The target is pyridoxamine 5'-phosphate oxidase from Actinomycetes.

Target sequence: MDREQIEQELADARELLEQASMARLAYIGPDGLPRVVPIGIFWTGEEIVMSTAATAPKVKALTARPEVALTIEAGDGPGSARALSVRGVVHLTVVDGVVPEYLAAARKNFDAEYAAEFERNCRALYDRMARLAVEPRWARFYDFGAGRVPRFLADLASKSG

Starting binder sequence: GERYRRRLARAKFNAIMNTMVAIFKAAKSGTEEGDREVERRVEELRRLLREARGILTPAEVRGVRWGVVQVIDLLPMVLER

Modelled complex:
């Protein structure tokens, strides 16, 4: 998949990315075997960012093998099911203190009172965190909602024609 | 009354969040006593989550779900040590 196609899938998924709080992350563990875990995410408008403790076992695993896959889903009822599937690599940076996108995610998920308390606890707890930014190399947005024809449906129609 | 039930539900939410913080702190200690505390607090968290069923607001539920993911992300520091 070329870069323009990937950017178009992400642009189509903009609303899902803005609403999403979590993904399922697939990566290769230290034993060379696949692992799948839930993980918090934050969409910056340009990057899908995940955060974890700098000492978390996945940090070593992803440093050695940065190839990942993600799924992100939403759907509150009939006609609103949406999913984004991404394949790519993570760019891992160990930062001093707390990853700013981690706190932004907390502000999306807690009321304002608890978001402030969460921030204080994080700053007391973490000397360092790992910031994991996804570089997409393949992406597909699935939308069963009302609106314009999704790209995956147009692709299906072209194959059956 | 309704105000009393709301106060009890918010106290439960606060207990859940405080238990998660205690898990984070114990897990980072890197000690045998800290690891035993993680085990105790995870069991306490399970009990509190069961007791909170059906009484939290949608916003509180969203925060608890996101918070549980943070606990899951942290536990390999203890389990894989």
């Amino acid at each position: 998949m070329d870069r323009e196609q990937i950017e178009q899938e992400l642009a189509d998924a903009r609303e899902l990315l803005e609403q999403a709080s979590m993904a399922r992350l697939a990566y290769i563990g230290p034993d060379g075997l696949p692992r799948v875990v839930p993980i918090g995410i934050f969409w910056t408008g340009e990057e899908i960012v995940m955060s974890t403790a700098a000492t978390a076992p996945k940090v070593k695993a992803l440093t050695a093998r940065p190839e990942v896959a993600l799924t992100i889903e939403a759907g509150d009822g009939p006609g609103s099911a949406r999913a984004l599937s991404v394949r790519g690599v993570v760019h891992l940076t160990v930062v001093d203190g707390v990853v700013p996108e981690y706190l932004a995610a907390a502000r999306k998920n807690f009321d304002a009172e608890y978001a402030a308390e969460f921030e204080r606890n994080c700053r007391a707890l973490y000397d360092r965190m790992a910031r994991l930014a996804v570089e997409p190399r393949w992406a597909r947005f699935y939308d069963f909602g009302a609106g314009r024809v999704p790209r995956f449906l147009a692709d299906l129609a072209s194959k059956s024609g | 009354g309704e105000r009393y039930r709301r106060r009890l539900a918010r106290a439960k939410f606060n207990a859940i969040m405080n238990t998660m913080v205690a898990i984070f702190k114990a897990a980072k200690s890197g000690t045998e006593e800290g690891d035993r505390e993680v085990e105790r607090r995870v069991e306490e968290l399970r009990r509190l989550l069961r007791e909170a069923r059906g009484i939290l607001t949608p916003a509180e539920v969203r925060g608890v779900r996101w918070g549980v993911v943070q606990v899951i992300d942290l536990l390999p520091m203890v389990l894989e040590r």

All structures and binding outcomes described here are computational predictions, and none has been measured.

## Mutant 1

The binder receives F24V in helix 1 and V69Y and D73H in helix 3. In the parent sequence, F24 rests on target L125, V69 covers target M22, P38 and I39, and D73 bonds to target T52 and K58. The calculation strongly disfavors the mutant. Y69 loses I39, while H73 reaches the P38 backbone but gives up both original bonds. Removing the carboxylate opposite the positive K58 is one likely cost.

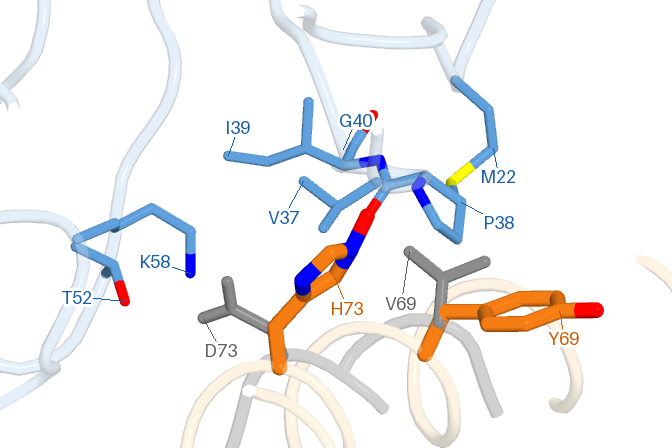
Binder D73H and V69Y near target P38, I39, T52 and K58, with old side chains gray, new ones orange and target residues blue. These views use one predicted model apiece and draw its polar contacts as dashes; the text follows the consensus of the predictions, so the two can differ.

## Mutant 2

R10H, F24Y and M77I alter the binder's salt bridges to target D111 and E113, its L125 contact and a marginal contact near target P57, respectively. This mutant ranks far worse. The binder shifts: Y24 gains target A53 and Y126, I77 makes no lasting contact, and binder M17 leaves target F110 and Y114. Although binder R6 takes over the salt bridges, it probably cannot offset the lost hydrophobic packing.

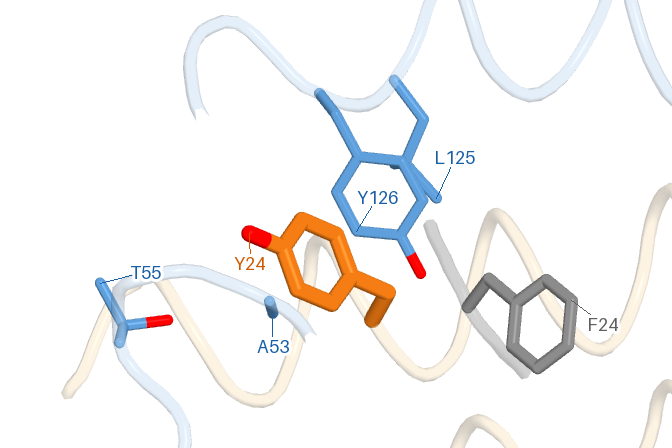
Binder F24Y with target A53, T55, L125 and Y126.

## Mutant 3

M17S replaces a binder methionine lying against target F110 and Y114, and E80D shortens a glutamate that meets target R35 and P57. The modelled interaction gets weaker. S17 keeps only Y114, and D80 falls out of contact. Serine is probably too small and polar to cover two aromatic rings.

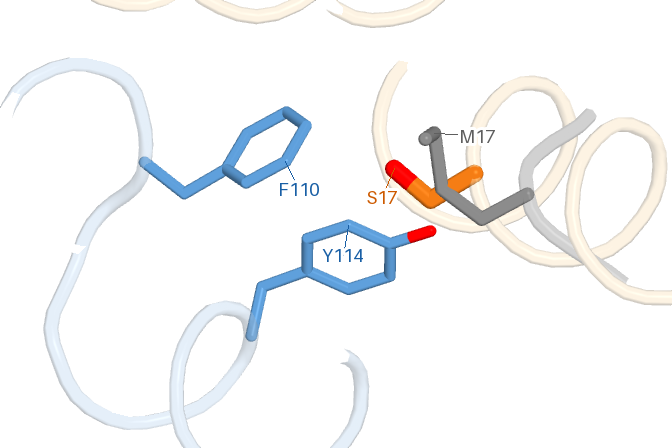
Binder M17S with target F110 and Y114.

## Mutant 4

The mutations are K28F, R62K and W66F. Binder K28 touches target L125, R62 grazes target K108 and N109, and W66 sits among target Y102, A105, A106, N109, F110 and F118. The mutant is predicted to bind more tightly and becomes the parent sequence. F28 spans L125 and Y126, K62 hydrogen-bonds to the K108 backbone, and F66 keeps its site apart from Y102 and F118. The added packing and hydrogen bond may both contribute.

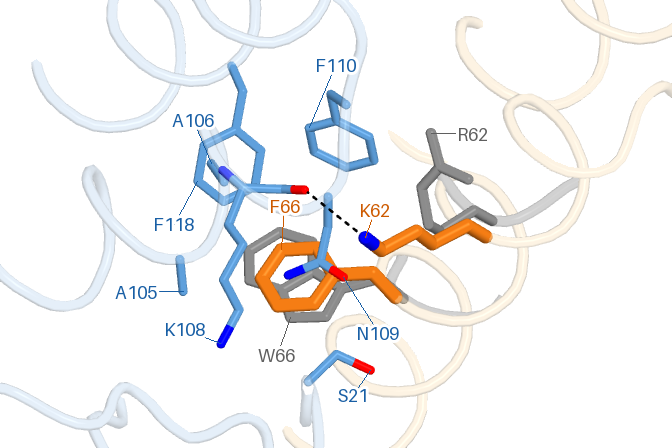
Binder W66F and R62K with target A105, A106, K108, N109 and F110.

## Mutant 5

V21Q changes a binder valine at the fringe of target N121, K62Y replaces the lysine bonded to K108, and Q70M replaces a glutamine hydrogen-bonded to target Y102. The modelled interaction becomes much weaker. Q21 meets target Y114, Y62 bonds to target Q19 and S21, and M70 contacts Y102 and F118. These gains apparently do not repay the lost bonds to K108 and Y102.

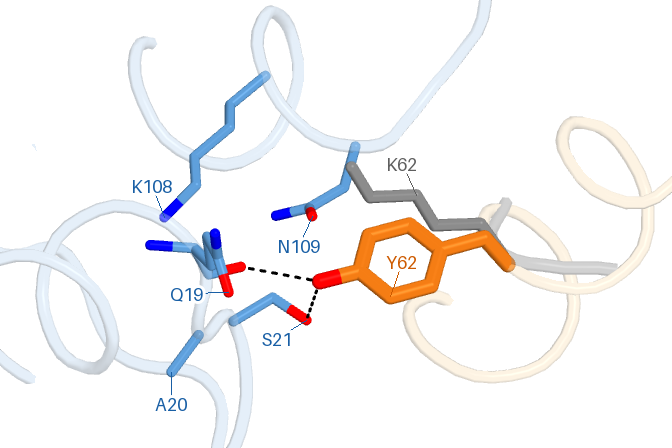
Binder K62Y with target Q19, S21, K108 and N109.

## Mutant 6

G63T, F66Y and V69Y all lie in binder helix 3. G63 shares a backbone hydrogen bond with target N109, F66 fits against target A105, A106, N109 and F110, and V69 touches target P38 and I39. The mutant ranks worse. T63 reaches target F110 and D111 but loses the N109 bond, Y66 leaves the alanines for S21 and M22, and Y69 again loses I39. Binder K62 also disengages, suggesting that this closely fitted face tolerates extra bulk poorly.

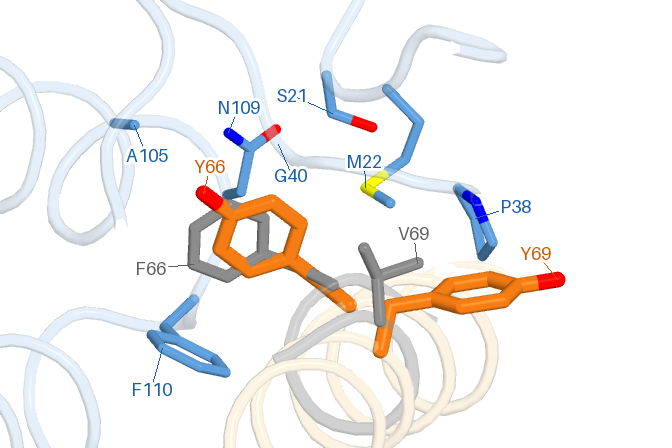
Binder F66Y and V69Y with target S21, M22, P38, A105, N109 and F110.

## Mutant 7

K62Y, F66Y and E80D combine changes at the binder's contacts with target K108, the A105 patch and P57, respectively. The result ranks far worse. No reliable binding arrangement emerges, so contacts cannot explain it, although each tyrosine has already appeared in a disfavored mutant.

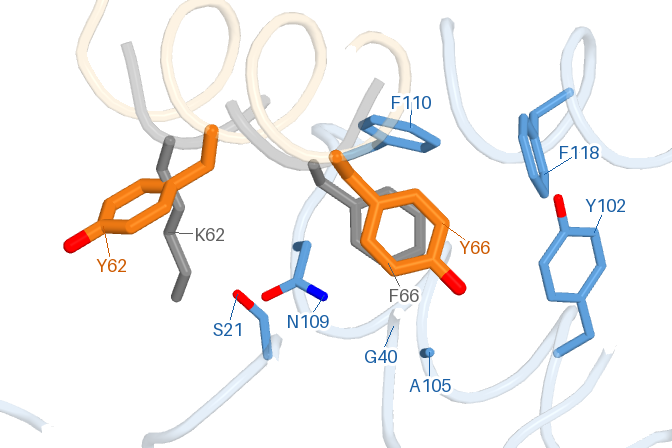
Binder F66Y and K62Y with target S21, A105, N109 and F110.

## Mutant 8

T19E and V21F lie in binder helix 1, where T19 has no persistent partner and V21 only brushes target N121. The calculation favors this mutant, making it the parent sequence. E19 stays off the interface, whereas F21 nestles among target F110, Y114, E117 and F118. Its ring probably fills an aromatic patch that valine is too short to reach.

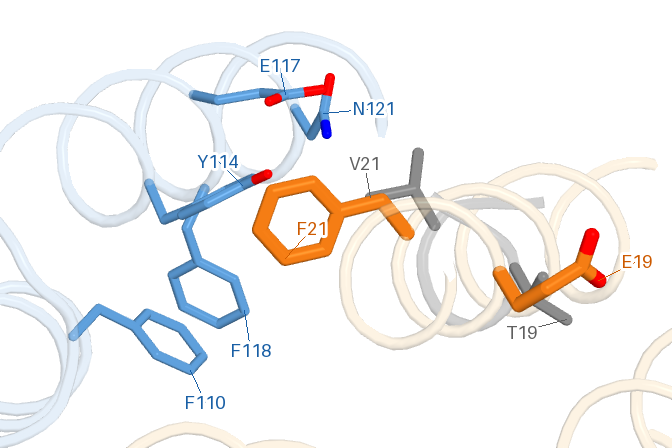
Binder V21F and T19E with target F110, Y114, E117 and F118.

## Mutant 9

F13M and F21V replace two binder rings that contact target Y114, and K25E reverses a charge near target N121 and L125. Predicted binding is much weaker. The model finds no dependable placement. Lost aromatic packing is a plausible cause, as is placing another acid near target E117.

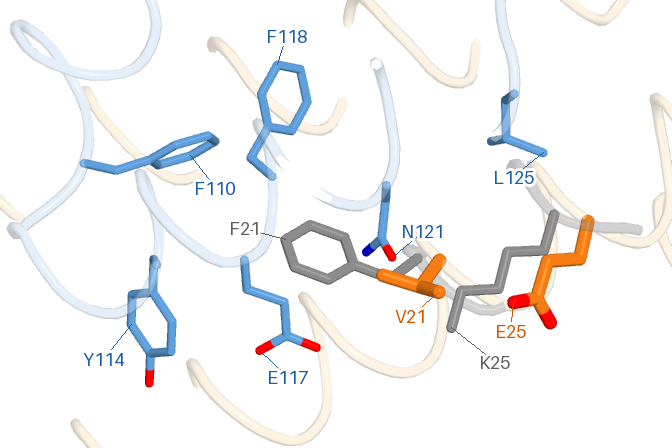
Binder F21V and K25E with target Y114, E117, F118, N121 and L125.

## Mutant 10

N14D changes a binder residue hydrogen-bonded to target Y114, and E60Q changes one without a stable partner. The ranking is essentially unchanged, and the parent sequence stays. D14 preserves the bond, consistent with either an amide or a carboxylate accepting it from the tyrosine hydroxyl.

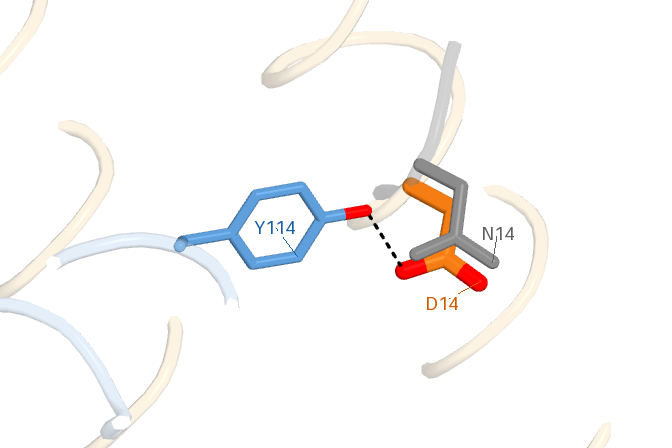
Binder N14D with target Y114.

## Mutant 11

F21H, K62T and V69Q affect the binder's contacts with the target's F118 patch, K108 backbone and P38–I39 strand, respectively. The mutant is strongly disfavored by the calculation. Its placement is too uncertain for contacts to be assigned, but polar groups at 21 and 69 would probably suit these largely nonpolar surfaces poorly.

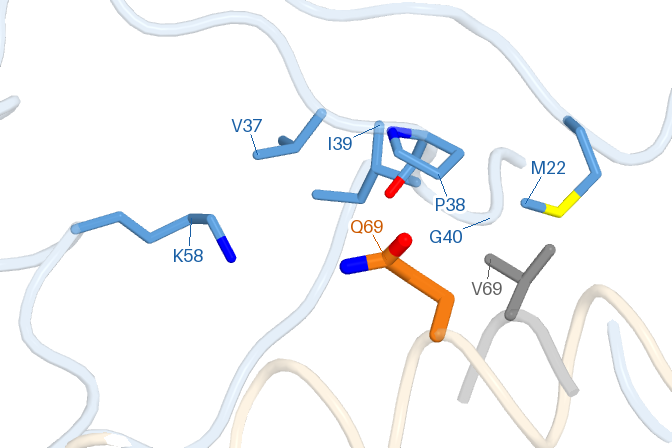
Binder V69Q with target M22, P38 and I39.

## Mutant 12

F21M replaces the binder ring in the F118 patch, and E80D shortens the residue beside target P57. The modelled interaction is about as strong as before, and neither mutation is kept. M21 retains target Y114, E117 and F118, trading F110 for N121, while D80 only skims P57. A long hydrophobic side chain thus seems able to substitute for the ring, and the P57 contact of residue 80 appears minor.

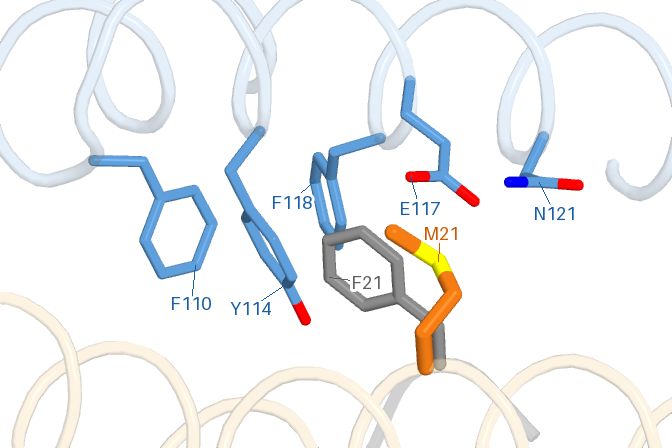
Binder F21M with target F110, Y114, E117, F118 and N121.

## Mutant 13

N14D is combined with F24M and K25R. Binder N14 bonds to target Y114, F24 contacts target F118, L125 and Y126, and K25 lies loosely by N121 and L125. This mutant ranks better and becomes the parent sequence. D14 keeps its bond, M24 exchanges Y126 for target C122, and R25 hydrogen-bonds to N121. Since N14D appeared neutral earlier, the gain probably comes from methionine's flexible fit, arginine's longer reach, or both.

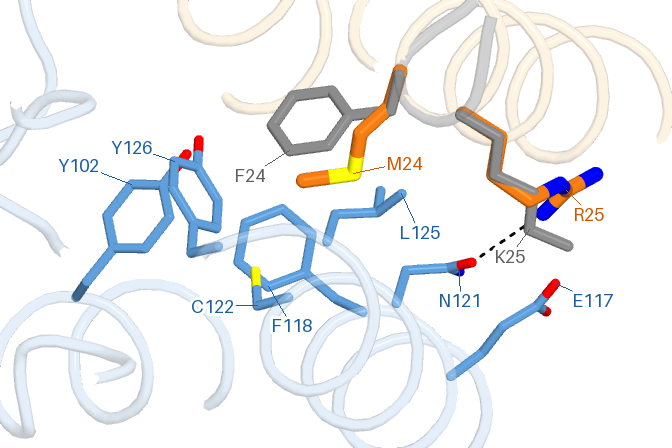
Binder F24M and K25R with target F118, N121, C122, L125 and Y126.

## Mutant 14

M24V shrinks the binder residue against target F118, C122 and L125, and P76E replaces a proline resting on target P57. Predicted binding hardly changes, so the parent sequence is retained. V24 nearly loses contact and binder R25 releases N121, but E76 forms a salt bridge with target K58 and binder F66 gains Y102 and F118. The gains and losses may cancel.

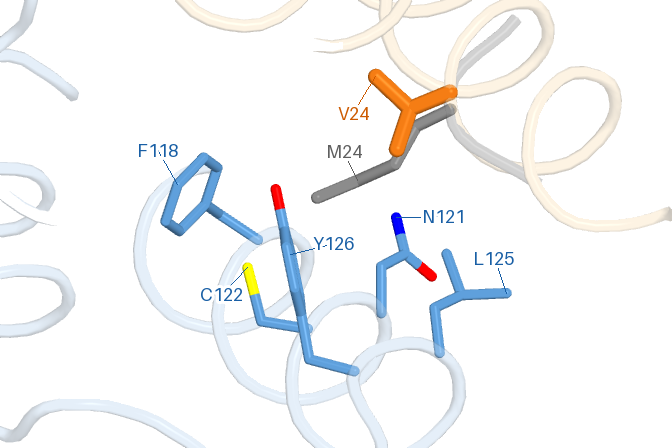
Binder M24V with target F118, N121, C122 and L125.

## Mutant 15

The mutations are D14G, I72F and L74Q. Binder D14 bonds to target Y114, I72 leans on target P38, and L74 lies at the edge of target Y126. The mutant is predicted to bind far more weakly. F72 loses P38, Q74 makes only glancing contacts, and G14 cannot keep the side-chain bond. Binder M17 and F21 also leave Y114, suggesting a disturbed helix 1, which glycine's flexibility could encourage.

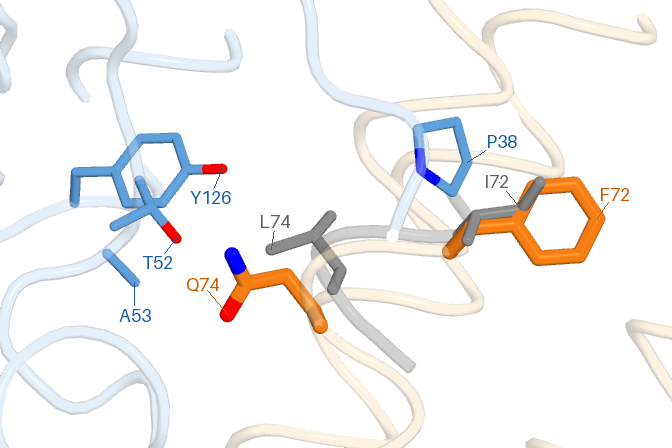
Binder L74Q and I72F with target P38, T52, A53 and Y126.

## Mutant 16

F28R replaces the binder ring over target L125 and Y126, and E80D shortens the residue touching P57. The calculation disfavors the pair. R28 bonds to the target A124 backbone and keeps L125 but loses Y126, D80 detaches, and binder M24 loses L125. Because E80D was tolerated in mutant 12, reduced hydrophobic cover from F28R is the likelier cause.

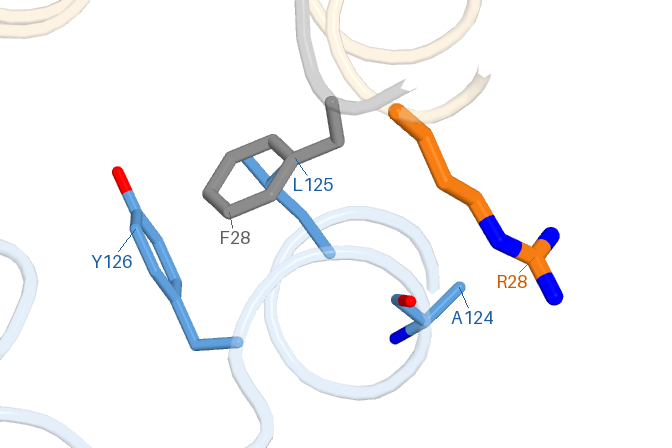
Binder F28R with target A124, L125 and Y126.

## Final design and target preferences

The best design is mutant 13, which ranks far better than the start and has a confidently predicted interface. It carries N14D, T19E, V21F, F24M, K25R, K28F, R62K and W66F.

Final binder sequence: GERYRRRLARAKFDAIMNEMFAIMRAAFSGTEEGDREVERRVEELRRLLREARGILTPAEVKGVRFGVVQVIDLLPMVLER

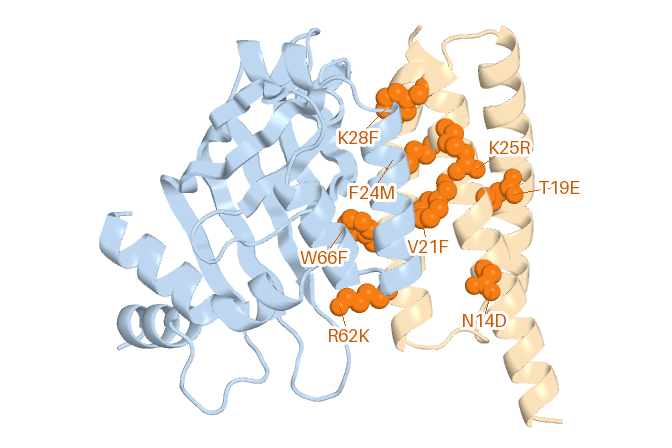
The final complex, with the target pale blue, the binder pale orange and side chains that differ from the start as orange spheres.

On binder helix 1, the predictions favor a hydrophobic stripe of F13, M17, F21, M24 and F28 against target F110, Y114, F118, L125 and Y126. Position 21 suits phenylalanine or methionine, and 28 suits phenylalanine, while 24 seems more tolerant. Polar support comes from R10 to target D111, aspartate or asparagine at 14 to Y114, and R25 to N121.

On helix 3, they favor K62 and G63 against the target K108–N109 backbone, phenylalanine at 66 beside A105 and A106, and aliphatic V69 and I72 over P38. Binder Q70 supplies a hydrogen bond to target Y102, and D73 an acid for T52 and K58.

Changes to avoid, by these predictions, are tyrosine at 62, 66 or 69, added bulk at 63 or 72, small or polar residues at 17 or 21, arginine at 28, and loss of the hydrogen-bonding side chains at 14, 70 or 73. Each was tested only alongside other mutations, so its individual effect remains an inference.